Antibody Fv design against a DUF4258 domain-containing protein from Clostridia

The target sequence is: MNQHGEYISLKVRFTFHAKKQMIERGIPEELVREAITNPGQVISQKTDISIFQILYRKDEKDYLLCVVARLQGELWLILTVYKTSKIKKYWGDHF

The starting heavy chain (HC) and light chain (LC), each numbered sequentially, are: VH: EVQLVQSGAEVKKPGASVKVSCKASGFSFNSLIFHWVRQRPGQGLEWIGWILDKPGGGMFDPKFQGKARITVDASISTAYLELSRLRSDDTAVYYCSRLPFEYWGQGTLVTVSS VL: AVVMTQTPLSLPVTLGQPASISCKSSQSVPKRRGIRNVNWFQQRPGQSPKRLIYLVKYLDSGVPDRFSGSGSGTDFTLKISRVEAEDLGVYYCWQNFQIPYTFGQGTKLEIK

Predicted starting complex, target first:
Amino acid sequence: MNQHGEYISLKVRFTFHAKKQMIERGIPEELVREAITNPGQVISQKTDISIFQILYRKDEKDYLLCVVARLQGELWLILTVYKTSKIKKYWGDHF
Amino acid sequence: EVQLVQSGAEVKKPGASVKVSCKASGFSFNSLIFHWVRQRPGQGLEWIGWILDKPGGGMFDPKFQGKARITVDASISTAYLELSRLRSDDTAVYYCSRLPFEYWGQGTLVTVSS
Amino acid sequence: AVVMTQTPLSLPVTLGQPASISCKSSQSVPKRRGIRNVNWFQQRPGQSPKRLIYLVKYLDSGVPDRFSGSGSGTDFTLKISRVEAEDLGVYYCWQNFQIPYTFGQGTKLEIK
């Protein structure tokens, strides 16, 4: 992990659980990978676990995609994915 | 309160380097992403890159390769933008931002002149 | 990179009248991905930018409802139903369809 502004391509691996959730919820793998490389927001959950978030539109509805990932060395391991239409609950000054 | 406070204005000669800081305070369970954006005199906004306020990397516009370096000290929630080999066309106001542009720092004017 | 083209670049207005700013992207997001995140920013003279609208159409907190955003595909619009003096400044559209993120050139809203 290079914190000097010389970014290394982010590597992504999926758990079996995450793959299952993606199929069940109709979440394409390319969208999950994009959440890691092109996040709208990243929220810390634990020291090694973060939630990567992007806003997207599907079937005339707006959603927030949440990708829960663990950092393992040089890669992000995707633990689970979910989506919610409660976008405003996520945005704003929630402290 | 929620704030992004940037370091003060800098005047540099061509060929020098500068390091701008941006300290985040008042955030809890909030976005970890610092963004850097510049605005050259009389011109619009240009995105430079983003970095996490924790280990895990970031991304940046390739056109700033070798010019800009973005770093973070997560222990004090502070991001840095380092510009090297300064030229007059690097003169700009440099902004940091969090919560994808919901919060902005006050800007840091970097002036490069001989 | 995705180019965001704003028109007009200068928009003289009469206070109390409507204003409309267009932004066209050089690319759209493939429909199956659905990402269409266009934001609008306001920058008053001597100030930092301020986000007005995110995800094409949602107003940020504290933004007056005389502002509205719309668009689809590659065409996006910011409207002000009745311009007030505090609305004068430069407006930028912005995209995050792909890195690098890009802003439009800006539209200067000024008194006619």

Every structure and effect described here comes from computational prediction rather than measurement.

Once HC L52F is made, the binder is predicted to grip the target far more loosely than the starting design, which serves as the reference. HC Leu52, in CDR-H2, rests against target Val42, whereas the variant has no reliable binding pose. The site probably lacks room for an aromatic ring.

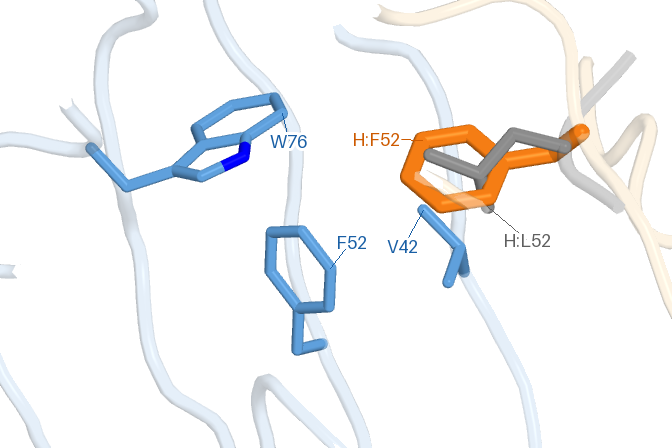
HC L52F is shown with target Val42, Phe52 and Trp76, with the old side chain gray, the new one orange and target residues blue. Throughout, dashed lines are the polar contacts of just the one model drawn; the text goes by what most predictions agree on, which may be fewer bonds.

After HC N30D, I51L, G58S and E102R, the predicted affinity is much lower. The original residues contribute little direct contact: HC Asn30 grazes target residues 42 to 44 and Phe95, HC Ile51 and Gly58 skim the target's N-terminal region, and HC Glu102 sits near the like-charged target Asp93. The variant cannot be placed with confidence, and these contacts do not explain why.

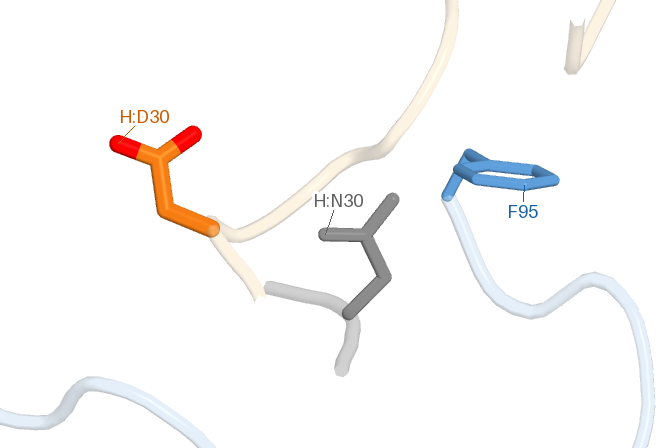
HC N30D is laid onto the reference pose near target Phe95.

With LC R32F and R36I, the modelled interaction is severely undermined. In CDR-L1, Arg32 brushes target Glu30 and Arg36 lies near target Arg57. Removing that possible repulsion might seem helpful, but no dependable pose emerges. Two hydrophobic replacements may suit this charged surface poorly, though their effects cannot be separated.

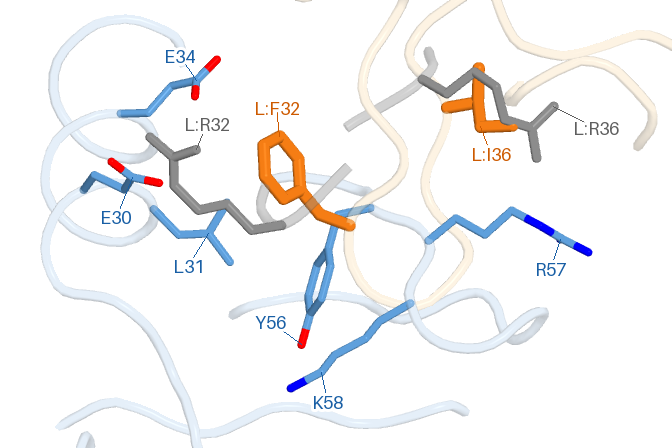
LC R32F and R36I are laid onto the reference pose near target Glu30, Glu34 and Arg57.

Carrying HC I33M, the binder is predicted to form a stronger interaction than the reference does. Both side chains at this CDR-H1 position pack against target Pro39, Gln41 and Val42. With the partners unchanged, the likely explanation is that flexible, unbranched methionine fits them better. This variant becomes the reference.

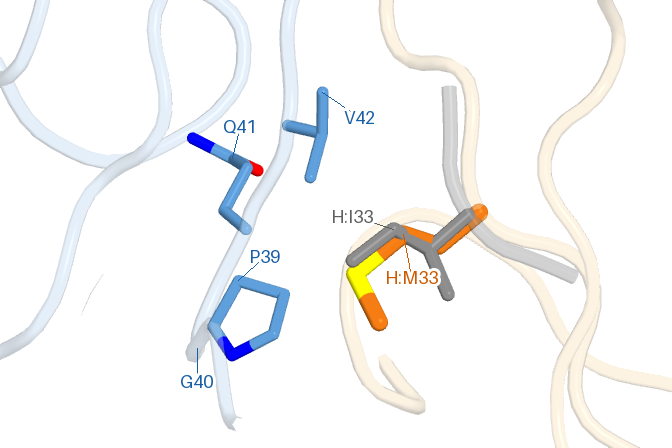
HC I33M is shown with target Pro39, Gly40, Gln41 and Val42.

Once HC W50D is made, the binder is expected to hold the target far more loosely than the reference does. HC Trp50 lies against target Pro39, a favorable pairing of rings, and with aspartate no credible pose is found. A small, charged side chain presumably cannot replace that nonpolar surface.

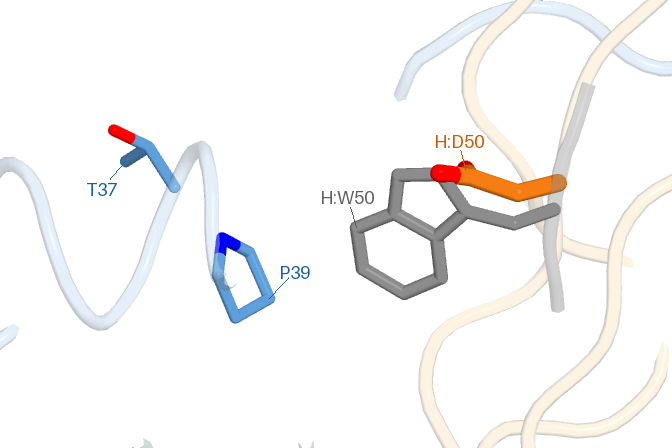
HC W50D is laid onto the reference pose near target Thr37 and Pro39.

After HC N30G, L52I and E102A together with LC R32Y, the computed affinity is lower. In the reference, HC Asn30 packs against target Ser44 and hydrogen bonds to its backbone through both side chain and main chain. Glycine keeps only the main-chain bond, and HC Lys54 loses its bond to target Ser50. HC Ile52 still meets target Val42, while HC position 102 and LC position 32 make little contact before or after. The thinner hydrogen bonding is a plausible cause, but no substitution is isolated.

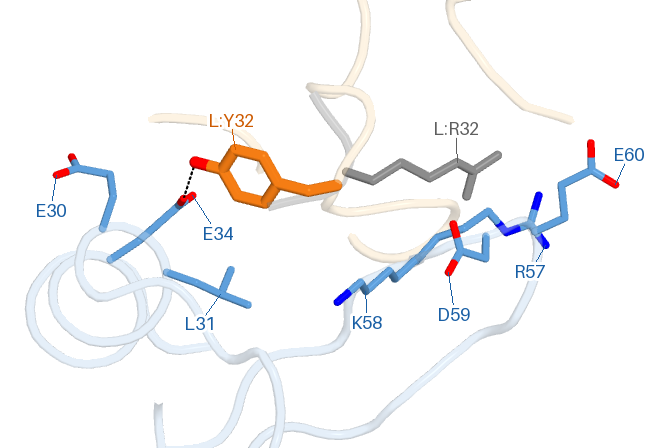
LC R32Y is shown near target Glu30, Leu31, Glu34 and residues 57 to 60.

With HC S28T, L99V and P100A plus LC Y58R, the predicted interaction is strengthened. In CDR-L2, Arg58 replaces tyrosine's hydrogen bond to target Asp62 with a salt bridge and also packs against target Ile87. In CDR-H3, position 100 trades target Gln41 for Trp91, and HC Ser31 gains a hydrogen bond to that glutamine. HC positions 28 and 99 remain marginal. The charge pairing is an attractive explanation, although the gain belongs to the group, and all four substitutions enter the reference.

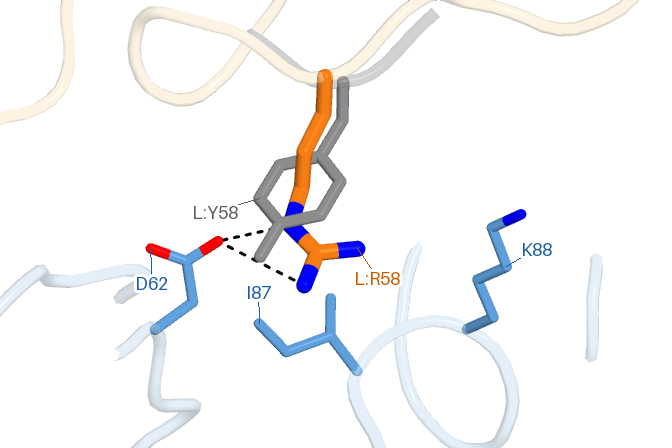
LC Y58R is shown with target Asp62, Ile87 and Lys88.

Carrying HC F29S, K54N and E102Y with LC K57S, the binder forms a weaker modelled interaction than the reference and adopts a different pose. HC Lys54 normally hydrogen bonds to target Ser44 and Ser50 and to the backbone of Lys46, Thr47 and Ile49. Asparagine makes none of these bonds, and HC position 29 moves from target Asp93 to Glu30. The other two substitutions remove like-charge pairings with target Asp93 and Arg57, which apparently does not compensate.

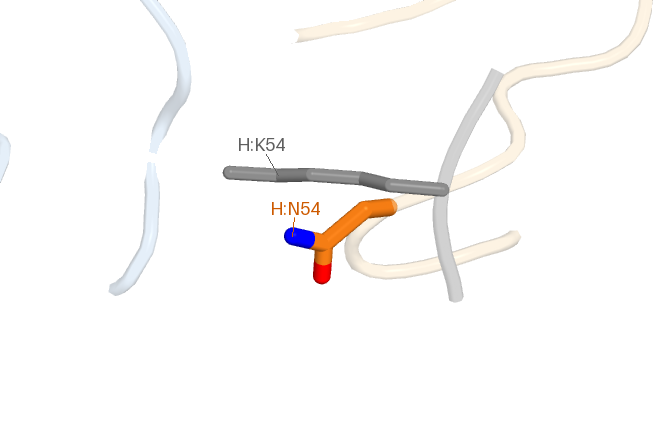
HC K54N is shown with the reference laid onto the new pose and no target residue close enough to draw.

Once HC K54N and LC V56E are made, the predicted grip is far looser than that of the reference. HC Asn54 only grazes target Thr47, probably because it lacks the reach and positive charge that let lysine gather several oxygen atoms. LC Glu56 largely gives up valine's packing against target Arg57, despite the complementary charge. The lost lysine network is the leading suspect, though K54N is not tested alone.

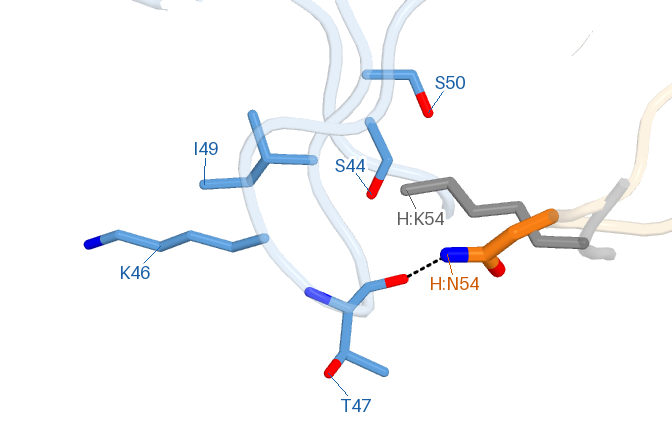
HC K54N is shown with target Ser44, Lys46, Thr47, Ile49 and Ser50.

After HC P55N, the expected affinity is lower. HC Pro55 only lightly touches target Leu71 and Trp76, and asparagine has no lasting contact. So small a loss suggests that proline's rigidity matters, perhaps by shaping the loop that presents HC Lys54.

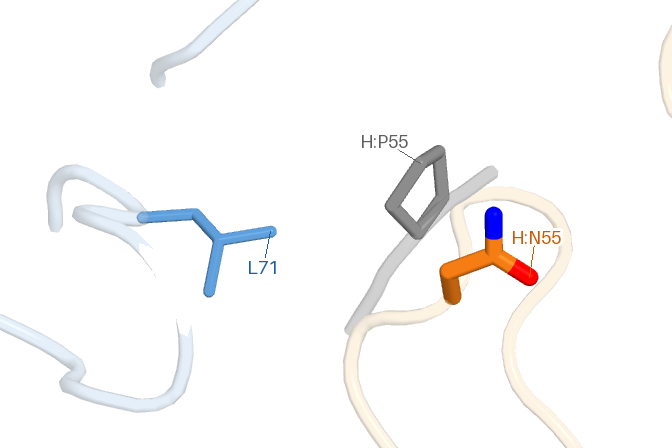
HC P55N is shown near target Leu71.

With LC R33S and Y54H, the modelled interaction is undermined and the pose shifts. LC Ser33 cannot reproduce arginine's salt bridge to target Glu34, and LC position 54 leaves target Leu55 for Phe95. CDR-H3 picks up target His94 but loses Trp91, while LC Leu55 loses target Tyr56 and Asp62. Either substitution could be responsible for the rearrangement.

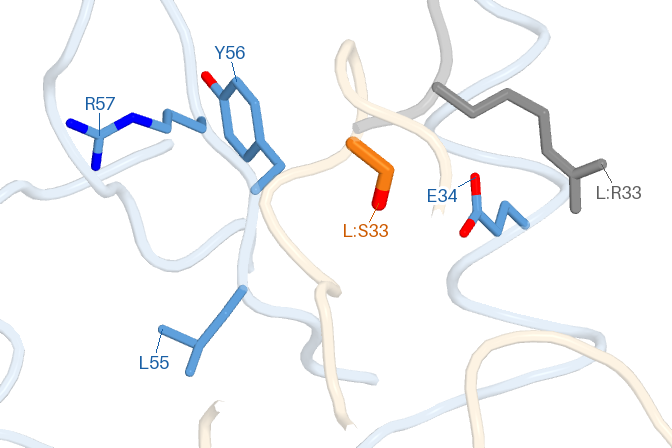
LC R33S is shown with target Glu34, Leu55, Tyr56 and Arg57, with the reference laid onto the new pose.

Carrying HC N30Y, the binder is predicted to interact more weakly than the reference does. Tyrosine keeps the packing and main-chain bond with target Ser44 but lacks asparagine's side-chain bond to its backbone. HC Lys54 also loses its bonds to target Ser44 and Lys46. The small amide therefore seems to support a shared network, and a new bond from HC Gly56 to target Trp76 does not make up the difference.

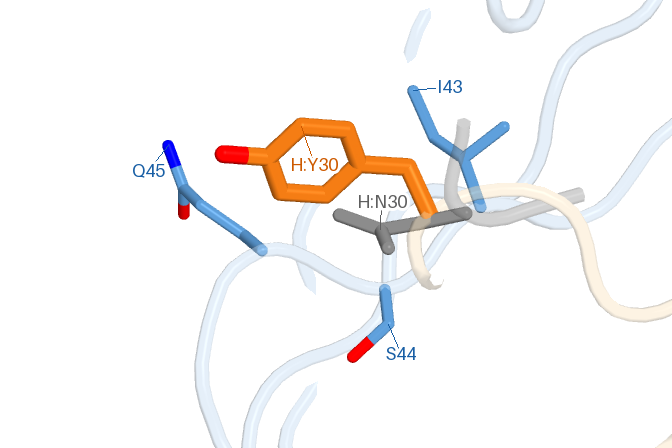
HC N30Y is shown with target Ile43, Ser44 and Gln45.

Once LC R36E is made, the binder is expected to grip the target about as tightly as the reference does. LC Arg36 only brushes target Tyr56 here, and glutamate makes no stable contact. The pose shifts, with gains at target Trp76, Thr37 and His94 apparently balancing losses at Gln41, Trp91 and Leu55. The reference keeps its arginine.

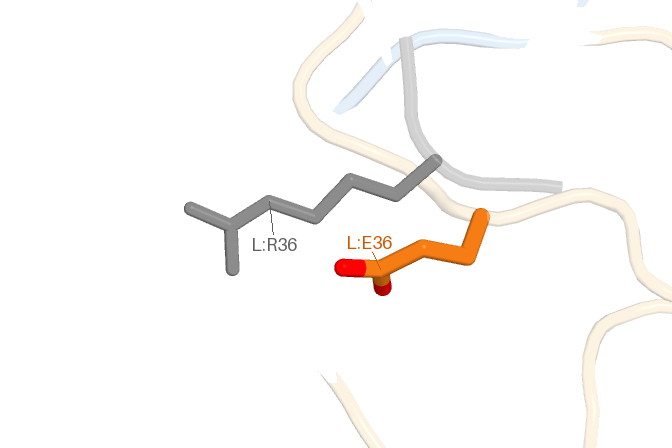
LC R36E is shown with no target residue close enough to draw.

After LC V56Q and Y101N, the predicted affinity is higher. LC Gln56 retains valine's packing against target Arg57. In CDR-L3, Asn101 keeps a hydrogen bond to target Asn38 while giving up tyrosine's packing there and its bond to the target Pro39 backbone. LC Asn37 gains main-chain pairing and packing with target Leu55, and HC Met59 reaches target Thr37, although LC Arg32 loses a salt bridge to target Glu30. The smaller residue at LC 101 may let neighboring loops settle closer, but neither substitution is isolated. Both join the reference.

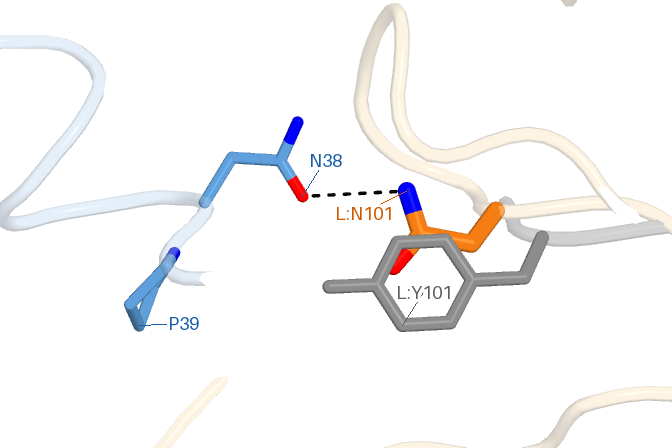
LC Y101N is shown with target Asn38 and Pro39.

With HC N30D and G56A, the computed interaction is undermined. HC Asp30 keeps the packing and main-chain bond with target Ser44, but its carboxylate cannot donate the hydrogen bond that asparagine's amide does. HC Ala56 gains a backbone bond to target Trp76, while contacts from HC Lys54 to target Ser44, Pro55 to target Met1 and Met59 to target Thr37 disappear. The result resembles N30Y, though G56A may contribute.

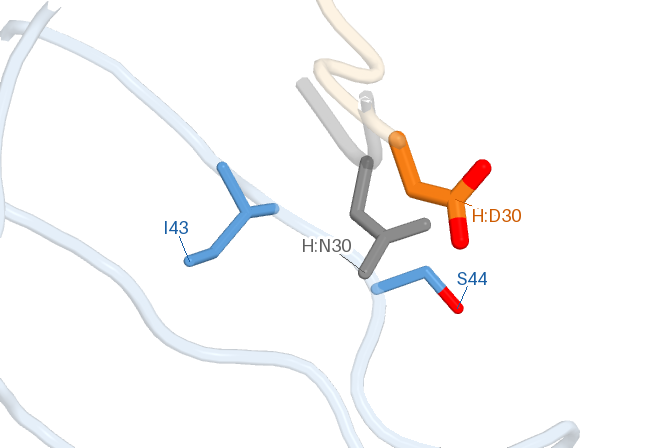
HC N30D is shown with target Ile43 and Ser44.

Carrying HC Y103F and LC R33H, the binder forms a predicted interaction that roughly matches that of the reference. HC position 103 has no persistent contact either way. LC His33 exchanges arginine's salt bridges to target Glu30 and Glu34 for packing against Pro28 and Glu30 and a hydrogen bond to the latter. LC Arg32 takes over the bridge to target Glu30, which may explain the tolerance. Neither substitution is retained.

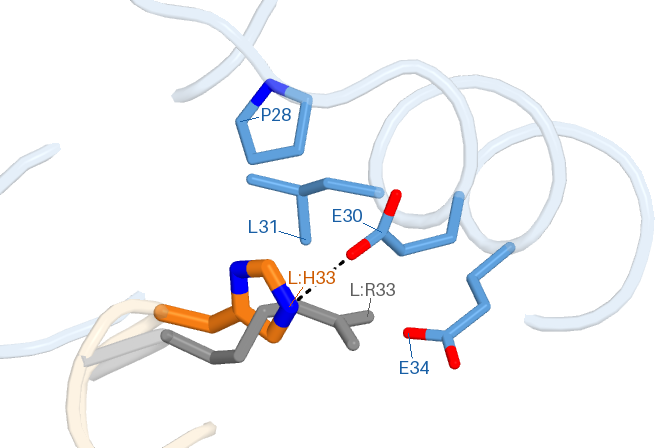
LC R33H is shown with target Pro28, Glu30, Leu31 and Glu34.

Once HC F29Y and LC R33H, I35D and L55D are made, the modelled grip is far looser than that of the reference, and the pose shifts. LC Asp35 loses isoleucine's main-chain pairing with target Arg57. LC Leu55 covers target Leu55, Tyr56, Arg57 and Asp62, whereas aspartate keeps only the first and hydrogen bonds to target Trp91. HC Tyr29 moves from target Asp93 to Phe95, and LC His33 replaces its salt bridges with hydrogen bonds. Since R33H is tolerated in another combination, the two new charges at formerly hydrophobic positions are likelier causes.

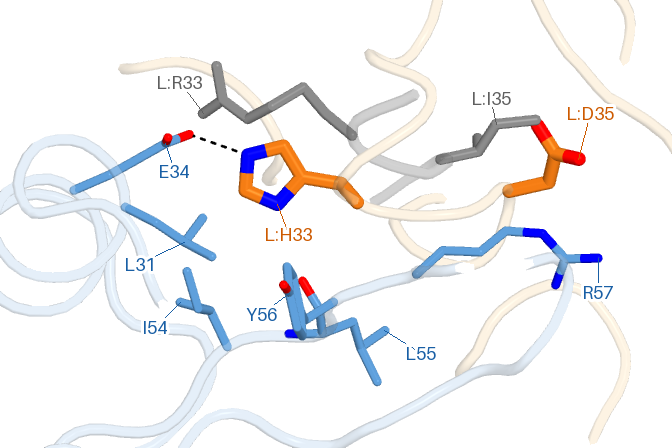
LC R33H and I35D are shown with target Leu31, Glu34 and residues 54 to 57, with the reference laid onto the new pose.

After HC L32Q and P55N, the predicted affinity is lower. HC Gln32 preserves leucine's main-chain bond to target Val42 and its packing along target residues 42 to 44. HC Asn55 loses proline's contact with target Met1, and several LC contacts change. Because P55N is unfavorable on its own, the effect of glutamine remains unresolved.

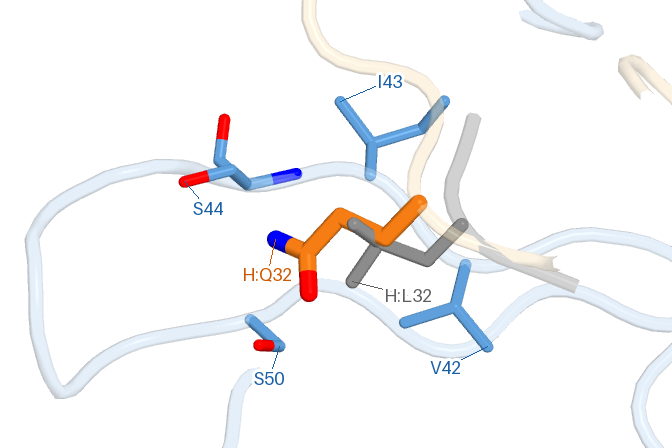
HC L32Q is shown with target Val42, Ile43, Ser44 and Ser50.

The best design overall carries HC S28T, I33M, L99V and P100A with LC V56Q, Y58R and Y101N. It has a confidently modelled interface and is predicted to bind far better than the starting design. Its sequence is: VH: EVQLVQSGAEVKKPGASVKVSCKASGFTFNSLMFHWVRQRPGQGLEWIGWILDKPGGGMFDPKFQGKARITVDASISTAYLELSRLRSDDTAVYYCSRVAFEYWGQGTLVTVSS VL: AVVMTQTPLSLPVTLGQPASISCKSSQSVPKRRGIRNVNWFQQRPGQSPKRLIYLQKRLDSGVPDRFSGSGSGTDFTLKISRVEAEDLGVYYCWQNFQIPNTFGQGTKLEIK

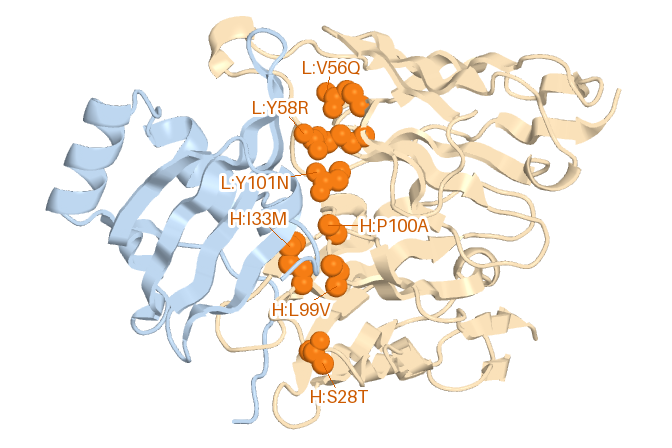
The final complex is shown with the target pale blue, the binder pale orange and the side chains that differ from the start as orange spheres.

The predictions favor a heavy chain that follows target residues 39 to 44 with backbone pairing and well-fitted nonpolar side chains: methionine at HC 33, tryptophan at HC 50 and leucine at HC 52, with Leu32 pairing to target Val42. Around target residues 44 to 50, they favor hydrogen-bond donors, namely the small amide of HC Asn30 and the long, charged HC Lys54, with Pro55 beside it.

On the light chain, the favored arrangement pairs the backbones of Ile35 and Asn37 with target Arg57 and Leu55 and lays LC Leu55 across the same stretch. CDR-L1 arginines meet target Glu30 and Glu34, LC Arg58 meets target Asp62, and amides at LC 56 and 101 meet target Arg57 and Asn38. Support for these individual light-chain choices comes mostly from combined substitutions.

The models disfavor aromatic bulk at HC 30 or 52, the loss of HC Pro55, and acidic replacements for hydrophobic contact residues. They also disfavor variants that shorten HC Lys54, and give no sign that removing a nearby like charge is enough to improve predicted binding.